A nanobody against a LysM domain protein

The starting design is a nanobody that rests mainly on its CDR1 loop, with support from CDR2, CDR3 and the framework, against a LysM domain protein from Lactobacillales, or possibly one domain of it.

Target sequence: MTPAATTQASTTTTATAATTSSSKEWIAQKESGGSYTATNGQLIGRYQLSASYLNGDYSAANQEKVADQYVTSRYGSWDAAKSFWLSNGWY

Starting nanobody: QVQLQESGGGLVQAGGSLRLSCAASGRIRDVGIVGWFRQAPGKEREFVTAIKWLGGSTNYADSVKGRFTISRDNAKNTAYLQMNSLKPEDTAVYYCAGSSGDSWDDESEYDYWGQGTQVTVSS

Here is the predicted structure of the unmutated complex.
Amino acid sequence: MTPAATTQASTTTTATAATTSSSKEWIAQKESGGSYTATNGQLIGRYQLSASYLNGDYSAANQEKVADQYVTSRYGSWDAAKSFWLSNGWY
Amino acid sequence: QVQLQESGGGLVQAGGSLRLSCAASGRIRDVGIVGWFRQAPGKEREFVTAIKWLGGSTNYADSVKGRFTISRDNAKNTAYLQMNSLKPEDTAVYYCAGSSGDSWDDESEYDYWGQGTQVTVSS
């Protein structure tokens, strides 16, 4: 009933909403369309971080972890990262 | 896309200290490692130290271990090189550089470079 395709793709685990907020998913959609395999020059995956952040581990789990670390370190929160994106067109 | 600007260079007596800064601007997500290289007159440019923006892990050339400390402030997109116990052989142009690759000390992996700042250590 709550099939992964319909609910999980749309809400992406609301149970972790504070850390995987709609802002995180919004950025993922803007940056890659949600694709873990998207590439754009040096930028890799769902959140479009350079390989230098991923340390050779391109798995979905690592992409999620590193994106959280990057955003927390630079912006403090995904909501702040989205605000920056709306003002600048990138995060 | 990333610009790097060094500051803090100058003339100092042996045994003294200097702190260099490297301000990064632009798309920092392009560059996960920031480091320092130096080039003395008549010598090839050599690796000094580097730090990862995430996690803050560091790597130091043997010649500077214990004397130099690299750090960063992610909110300001700035890396710092604290140089203590300076020796005349530390005299060089110091370059801040940013890497999109995975290597610490491979110069060819560093895609973004500052203009350099002169450090002169007199004896």

Residues are numbered sequentially along each chain, without an antibody numbering scheme. All structures and effects of edits here come from computational prediction, not measurement.

In CDR1, Arg29 forms a salt bridge with target Glu31 and packs against target Tyr70 and Tyr91, while the loop's backbone hydrogen-bonds to target Ser50, Ser52 and Tyr53. Leu54 in CDR2 lies against target Tyr53, Gln69 and Tyr70, and Ser100 in CDR3 meets target Gln42 and Ser52. Every edit is made in the binder, on the running best.

The first design, p.Asp30Glu in CDR1, brings a predicted gain. The backbone hydrogen bond to target Ser50 persists, and the longer side chain now packs against target Leu43, probably because its extra methylene supplies reach and nonpolar surface. Binder Trp53 also settles against target Tyr53. This becomes the running best.

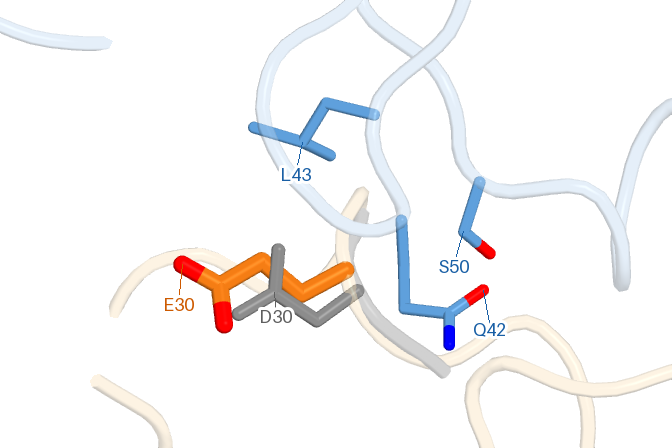
The p.Asp30Glu edit near target Gln42, Leu43 and Ser50, with the old side chain gray, the new one orange and target residues blue. Throughout, dashed lines are the polar contacts of just the one model drawn; the text counts only contacts that most of the models share.

In CDR2, p.Trp53Tyr leaves predicted binding about the same. Either ring packs against target Tyr53, suggesting that the smaller aromatic is enough, although framework Asn74 stops packing against target Ser73. Tryptophan stays.

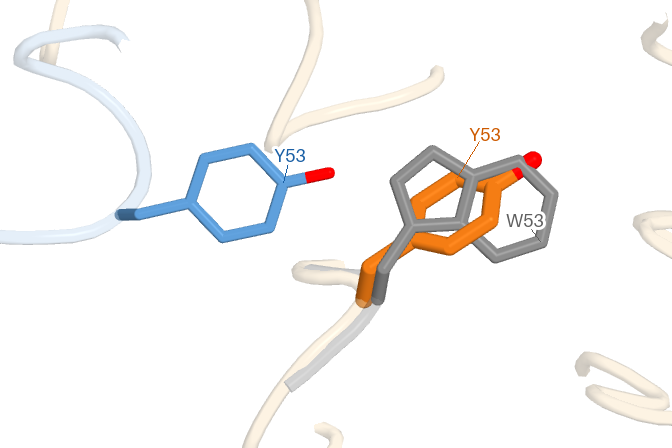
The p.Trp53Tyr edit beside target Tyr53.

Combining p.Arg27Asn and p.Arg29Tyr in CDR1 with p.Leu54Asn in CDR2 causes a large predicted loss. The complex cannot be modelled reliably, so the new contacts are unknown. The edits remove side chains that lay against target Trp90, Tyr91, Tyr70 and Tyr53, but none can be blamed individually.

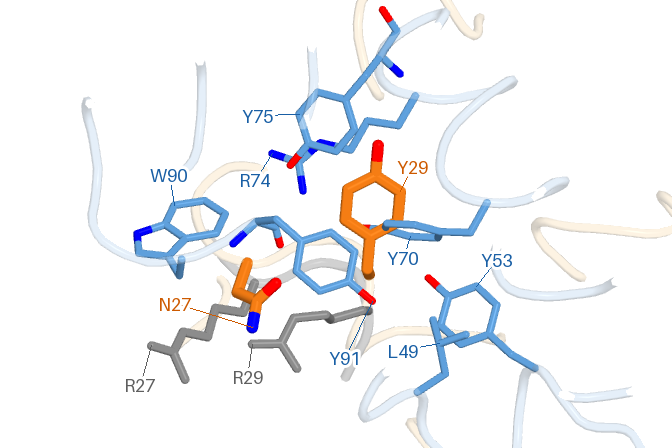
The p.Arg29Tyr and p.Arg27Asn edits laid onto the earlier pose, near target Tyr70, Trp90 and Tyr91.

A design with p.Arg29Pro, p.Gly32Ala and p.Ser100Pro is a much poorer predicted binder, with no dependable placement on the target. Binder residues 29 and 100 had paired backbone to backbone with target Ser50 and Ser52, respectively. Proline lacks an amide hydrogen and could disrupt such pairing, though the edits' effects cannot be separated.

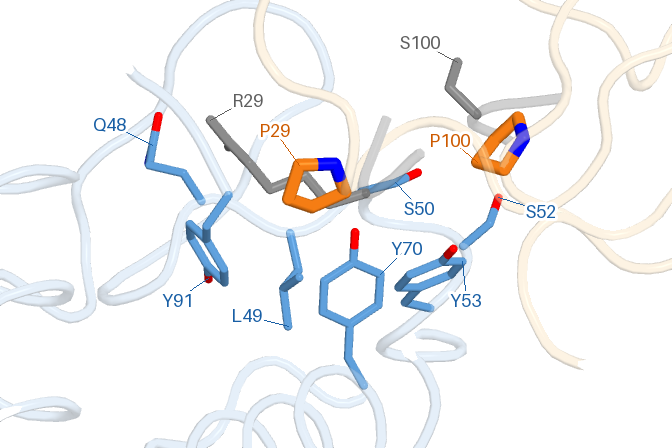
The p.Arg29Pro and p.Ser100Pro edits near target Ser50, Ser52 and Tyr91.

The CDR3 edit p.Ser99Glu makes no appreciable predicted difference and is dropped. This position hydrogen-bonds to target Ser52 through its backbone before and after, which may explain the indifference to its side chain.

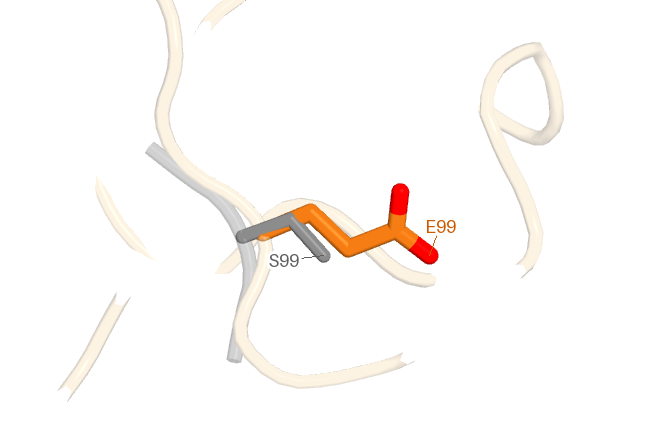
The p.Ser99Glu edit, with no target residue close enough to draw.

Nearby, p.Gly101Asp is also neutral in the prediction. Like glycine, aspartate only grazes target Ser52. New contacts from binder Ile33 to target Ser52 and binder Ser100 to target Ala51 bring no evident benefit, and glycine stays.

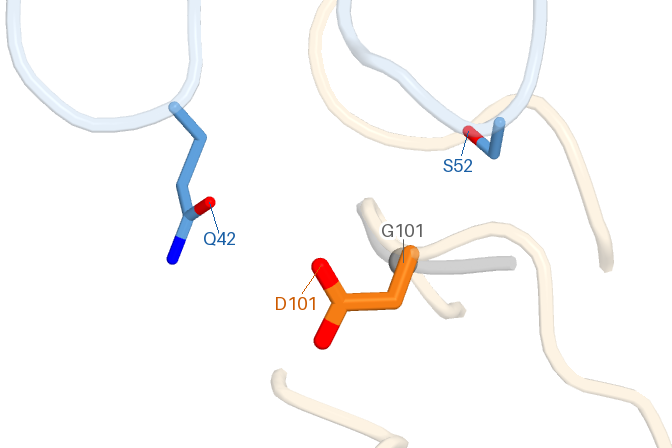
The p.Gly101Asp edit near target Gln42 and Ser52.

Back in CDR1, p.Ile28Arg yields neither a predicted gain nor a loss. Isoleucine packed against target Arg74, whereas arginine puts a like charge near it, and binder Trp53 loses its packing. The retained backbone bond to target Tyr53 and a new bond from binder Arg29 to the backbone of target Tyr47 may compensate. The running best is unchanged.

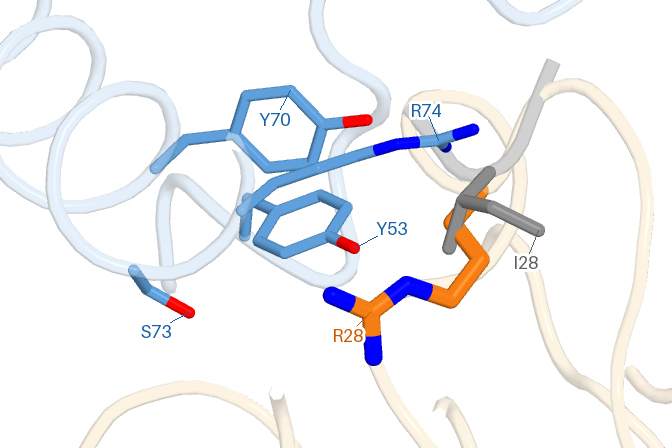
The p.Ile28Arg edit near target Tyr53, Tyr70 and Arg74.

With the opposite charge, p.Ile28Glu, the nanobody is a poorer predicted binder. Glutamate does form a salt bridge with target Arg74, but the isoleucine packing goes, as does packing by binder Trp53 and Asn74. Other contacts appear, so the cause is uncertain, but charge complementarity evidently does not suffice here.

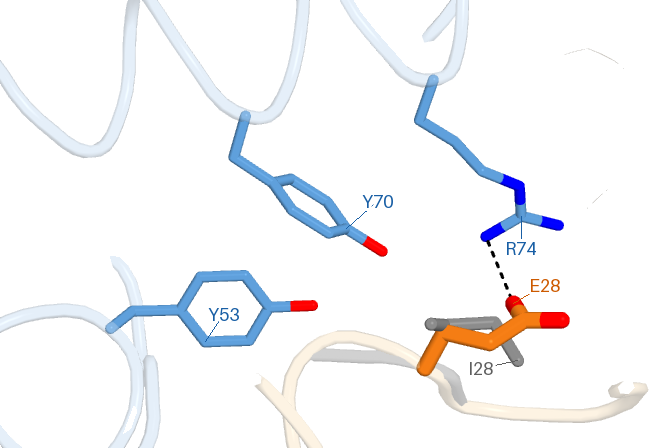
The p.Ile28Glu edit near target Tyr53, Tyr70 and Arg74.

Together, p.Leu54Phe, p.Ser99Gly and p.Asp102Thr produce a large predicted loss and no trustworthy model of the complex. Phenylalanine might crowd the site where leucine met target Tyr53, Gln69 and Tyr70, or glycine might loosen CDR3. Binder Asp102 had only brushed the target. The design cannot distinguish among these edits.

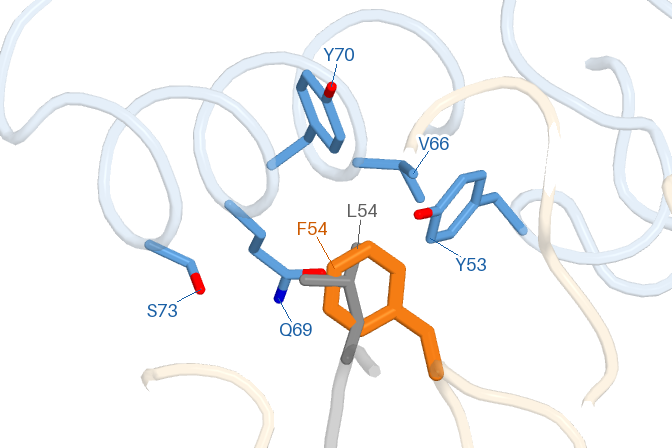
The p.Leu54Phe edit near target Tyr53, Gln69 and Tyr70.

On its own, p.Arg29Val gives a much poorer predicted binder, whose position on the target is unresolved. Short, branched and nonpolar, valine presumably cannot replace arginine's bonds to target Glu31 and the backbone of target Gln48 and Tyr91.

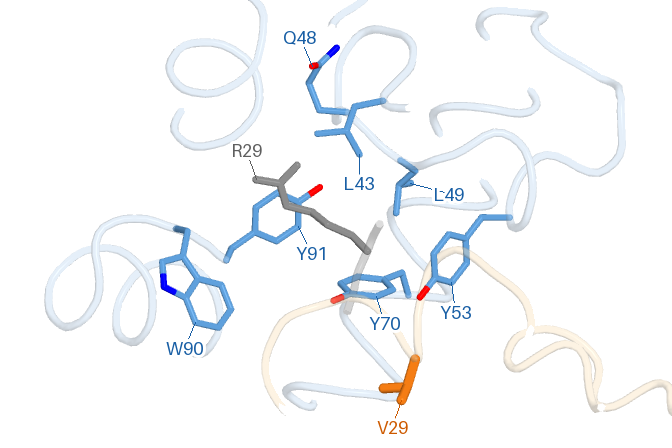
The p.Arg29Val edit laid onto the earlier pose, near target Gln48, Tyr70 and Tyr91.

At the same position, p.Arg29Gln delivers a predicted gain. Glutamine hydrogen-bonds to target Glu31, preserves the bonds to the backbone of target Gln48, Ser50 and Tyr91, and packs against target Leu49 and Tyr91, while giving up target Tyr70. Binder Arg27 now supplies the salt bridge to target Glu31. Position 29 thus seems to need reach and hydrogen bonding more than charge. The edit joins Glu30 in the running best.

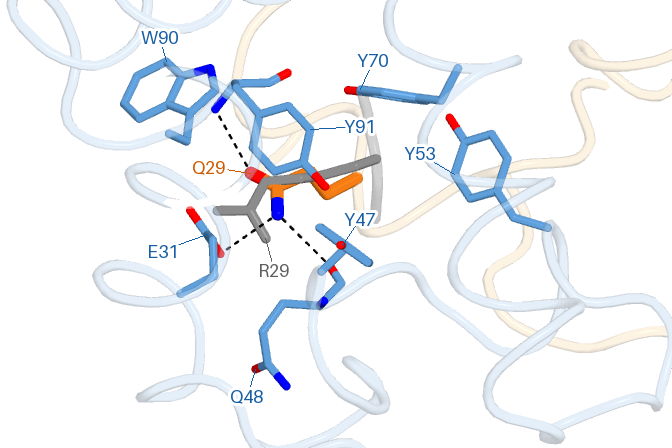
The p.Arg29Gln edit near target Glu31, Gln48 and Tyr91.

Removing a CDR3 hydroxyl with p.Ser100Ala results in a predicted loss. Alanine still packs against target Gln42 and pairs with the backbone of target Ser52, but serine's hydrogen bond to that glutamine disappears, the likeliest cause.

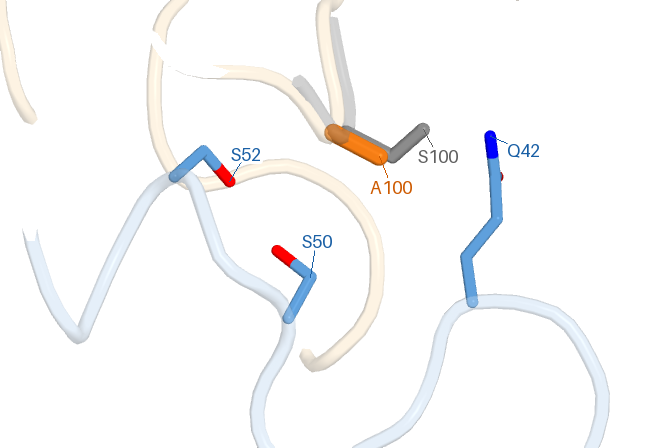
The p.Ser100Ala edit near target Gln42, Ser50 and Ser52.

The CDR1 edit p.Gly32Pro leads to a large predicted loss. Proline presses against target Ser50, Ser52 and Tyr53, but glycine's backbone bond to target Ser52 is gone. So are the backbone bonds from binder Glu30 and Val31 and the salt bridge from binder Arg27, suggesting that the ring displaces the loop.

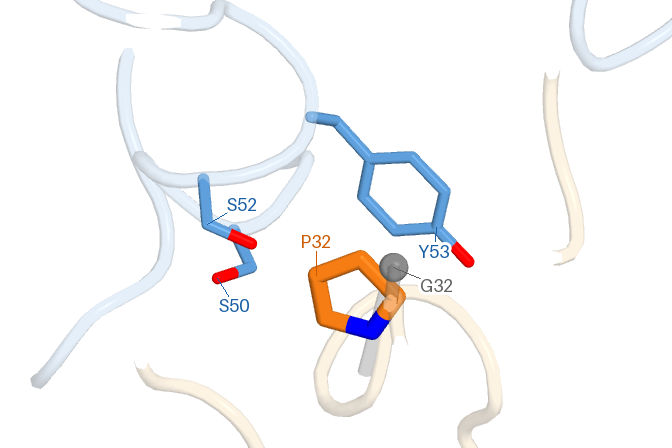
The p.Gly32Pro edit near target Ser50, Ser52 and Tyr53.

With p.Arg27Gln, the design is a far poorer predicted binder and has no reliable modelled arrangement. Arginine had paired with target Glu31 and packed against target Trp90. The shorter, neutral glutamine cannot form that salt bridge, which may matter especially now that binder position 29 is uncharged.

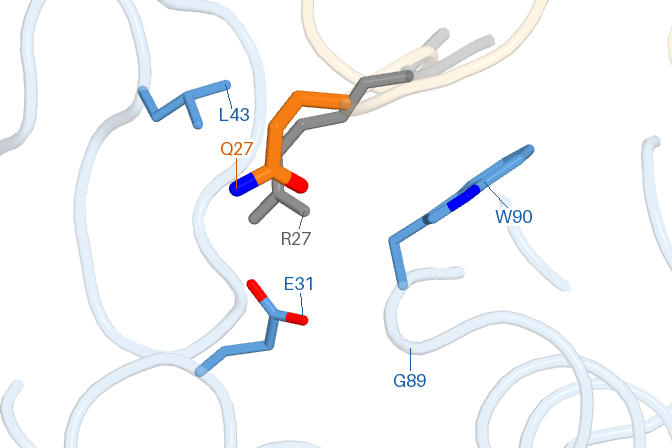
The p.Arg27Gln edit near target Glu31, Leu43, Gly89 and Trp90.

Tried alone, p.Gly32Ala incurs a large predicted loss. The methyl group packs against target Ser52 and Tyr53, but the backbone bonds from binder residues 30 and 32 vanish, along with some packing by binder Gln29 and Ile33. As with proline, the loop appears to lie too close to the target to accommodate a side chain.

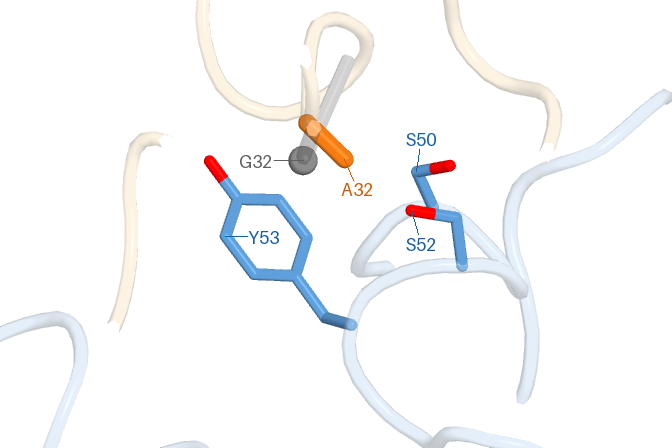
The p.Gly32Ala edit near target Ser50, Ser52 and Tyr53.

In CDR3, p.Gly101Gln leaves the predicted binding essentially unchanged and is not kept. Glutamine merely skims target Gln42, Ala51 and Ser52. Binder Asp102 gains packing against target Asn55, while binder Asp111 loses a hydrogen bond to target Gln42. As the aspartate edit also suggests, position 101 seems peripheral.

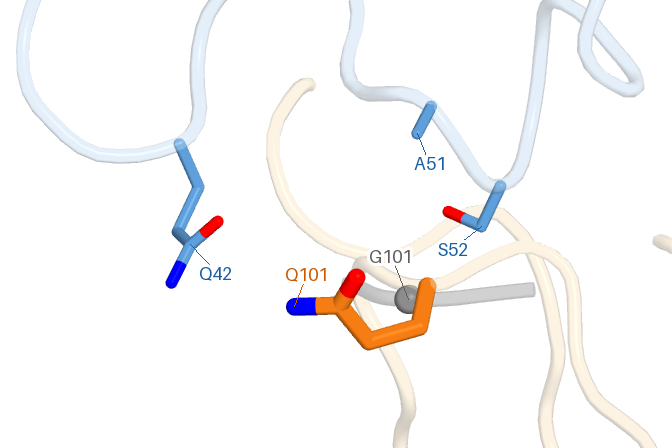
The p.Gly101Gln edit near target Gln42, Ala51 and Ser52.

The p.Glu30Gly design is a poorer predicted binder. The backbone bond to target Ser50 survives, but packing against target Leu43 does not. Since the original aspartate also lacked that contact, glutamate's reach is probably what helps.

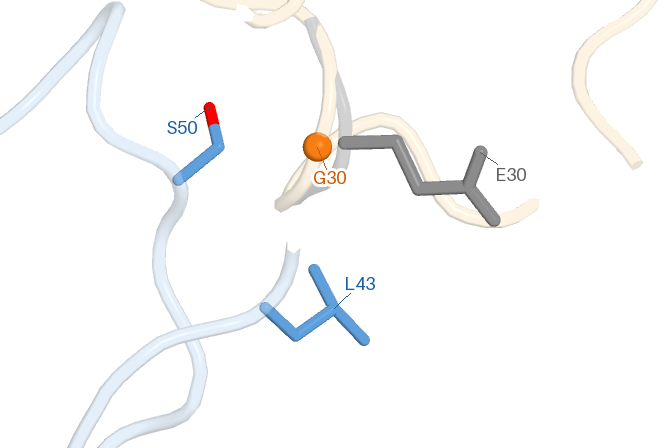
The p.Glu30Gly edit near target Leu43 and Ser50.

Repeated with Gln29 in place, p.Ile28Glu gives a large predicted loss. This time no salt bridge replaces the packing against target Arg74, and binder Gln29 loses its contact with target Leu49 and its bond to the backbone of target Tyr91. A poorly satisfied carboxylate may be unsettling its neighbor.

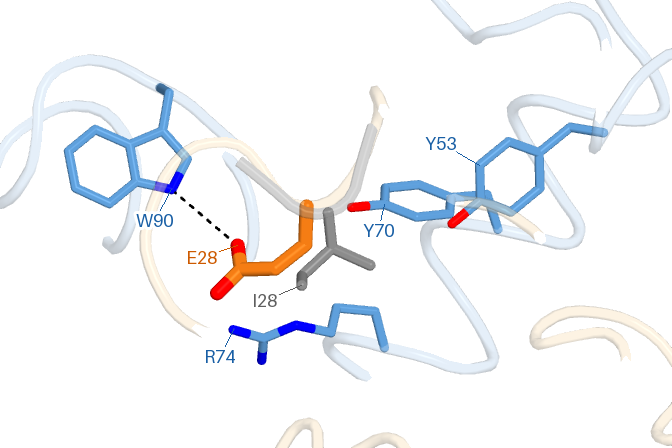
The p.Ile28Glu edit near target Tyr53, Tyr70, Arg74 and Trp90.

The combination of p.Ile28Thr, p.Asp102Ile and p.Asp111Ala makes a better predicted binder. Threonine keeps the backbone bond to target Tyr53 and trades packing against target Arg74 for a hydrogen bond to target Tyr70. In CDR3, isoleucine packs against target Ala51 and Asn55, where aspartate had no stable contact, and binder Arg27 gains packing against target Leu43. Binder residues 100 and 111 both lose hydrogen bonds to target Gln42. The new contacts plausibly outweigh those losses, but no single edit can be credited. All three are kept.

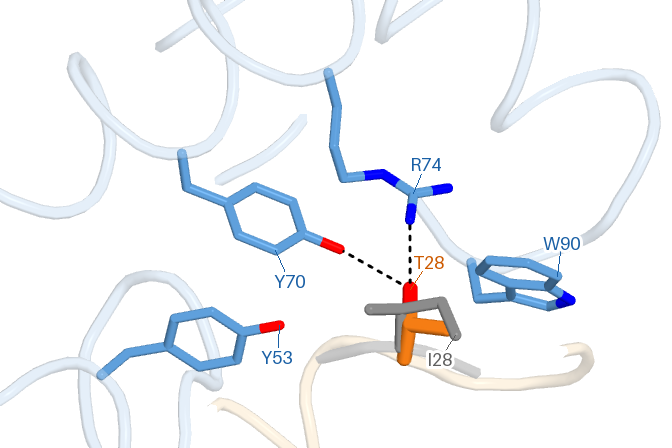
The p.Ile28Thr edit near target Tyr53, Tyr70, Arg74 and Trp90.

This design is the best overall, a much better predicted binder than the start, with a confidently modelled interface. It carries p.Ile28Thr, p.Arg29Gln, p.Asp30Glu, p.Asp102Ile and p.Asp111Ala.

Final nanobody: QVQLQESGGGLVQAGGSLRLSCAASGRTQEVGIVGWFRQAPGKEREFVTAIKWLGGSTNYADSVKGRFTISRDNAKNTAYLQMNSLKPEDTAVYYCAGSSGISWDDESEYAYWGQGTQVTVSS

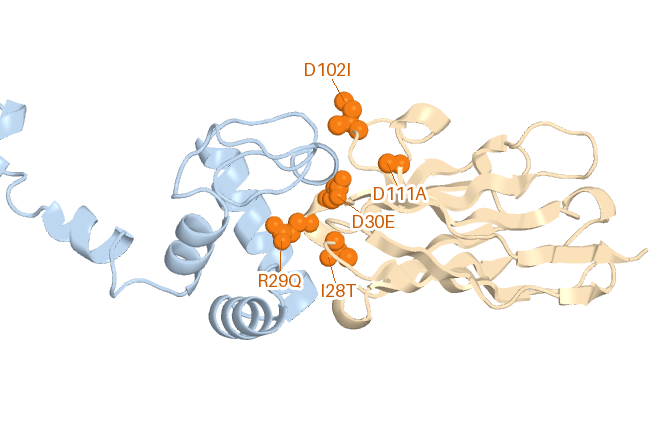
The final complex, with the target pale blue, the binder pale orange and side chains that differ from the start as orange spheres.

Against this target, the predictions favor a CDR1 whose backbone lies closely along target Ser50, Ser52 and Tyr53, with glycine at binder position 32. They favor arginine at 27 for target Glu31 and Trp90, glutamine at 29 for the polar groups of target Glu31, Gln48 and Tyr91, and glutamate at 30 to reach target Leu43. Serine is preferred to alanine at binder position 100, although its bond to target Gln42 is absent from the final model.

Binder position 53 accepts tryptophan or tyrosine, and positions 99 and 101 tolerate the polar replacements tried. Leu54, Thr28, Ile102 and Ala111 belong to the best design, but their individual contributions are untested. The predictions argue against glutamine at binder position 27, glutamate at 28, valine at 29, glycine at 30, and alanine or proline at 32, where added packing comes at the cost of backbone hydrogen bonds.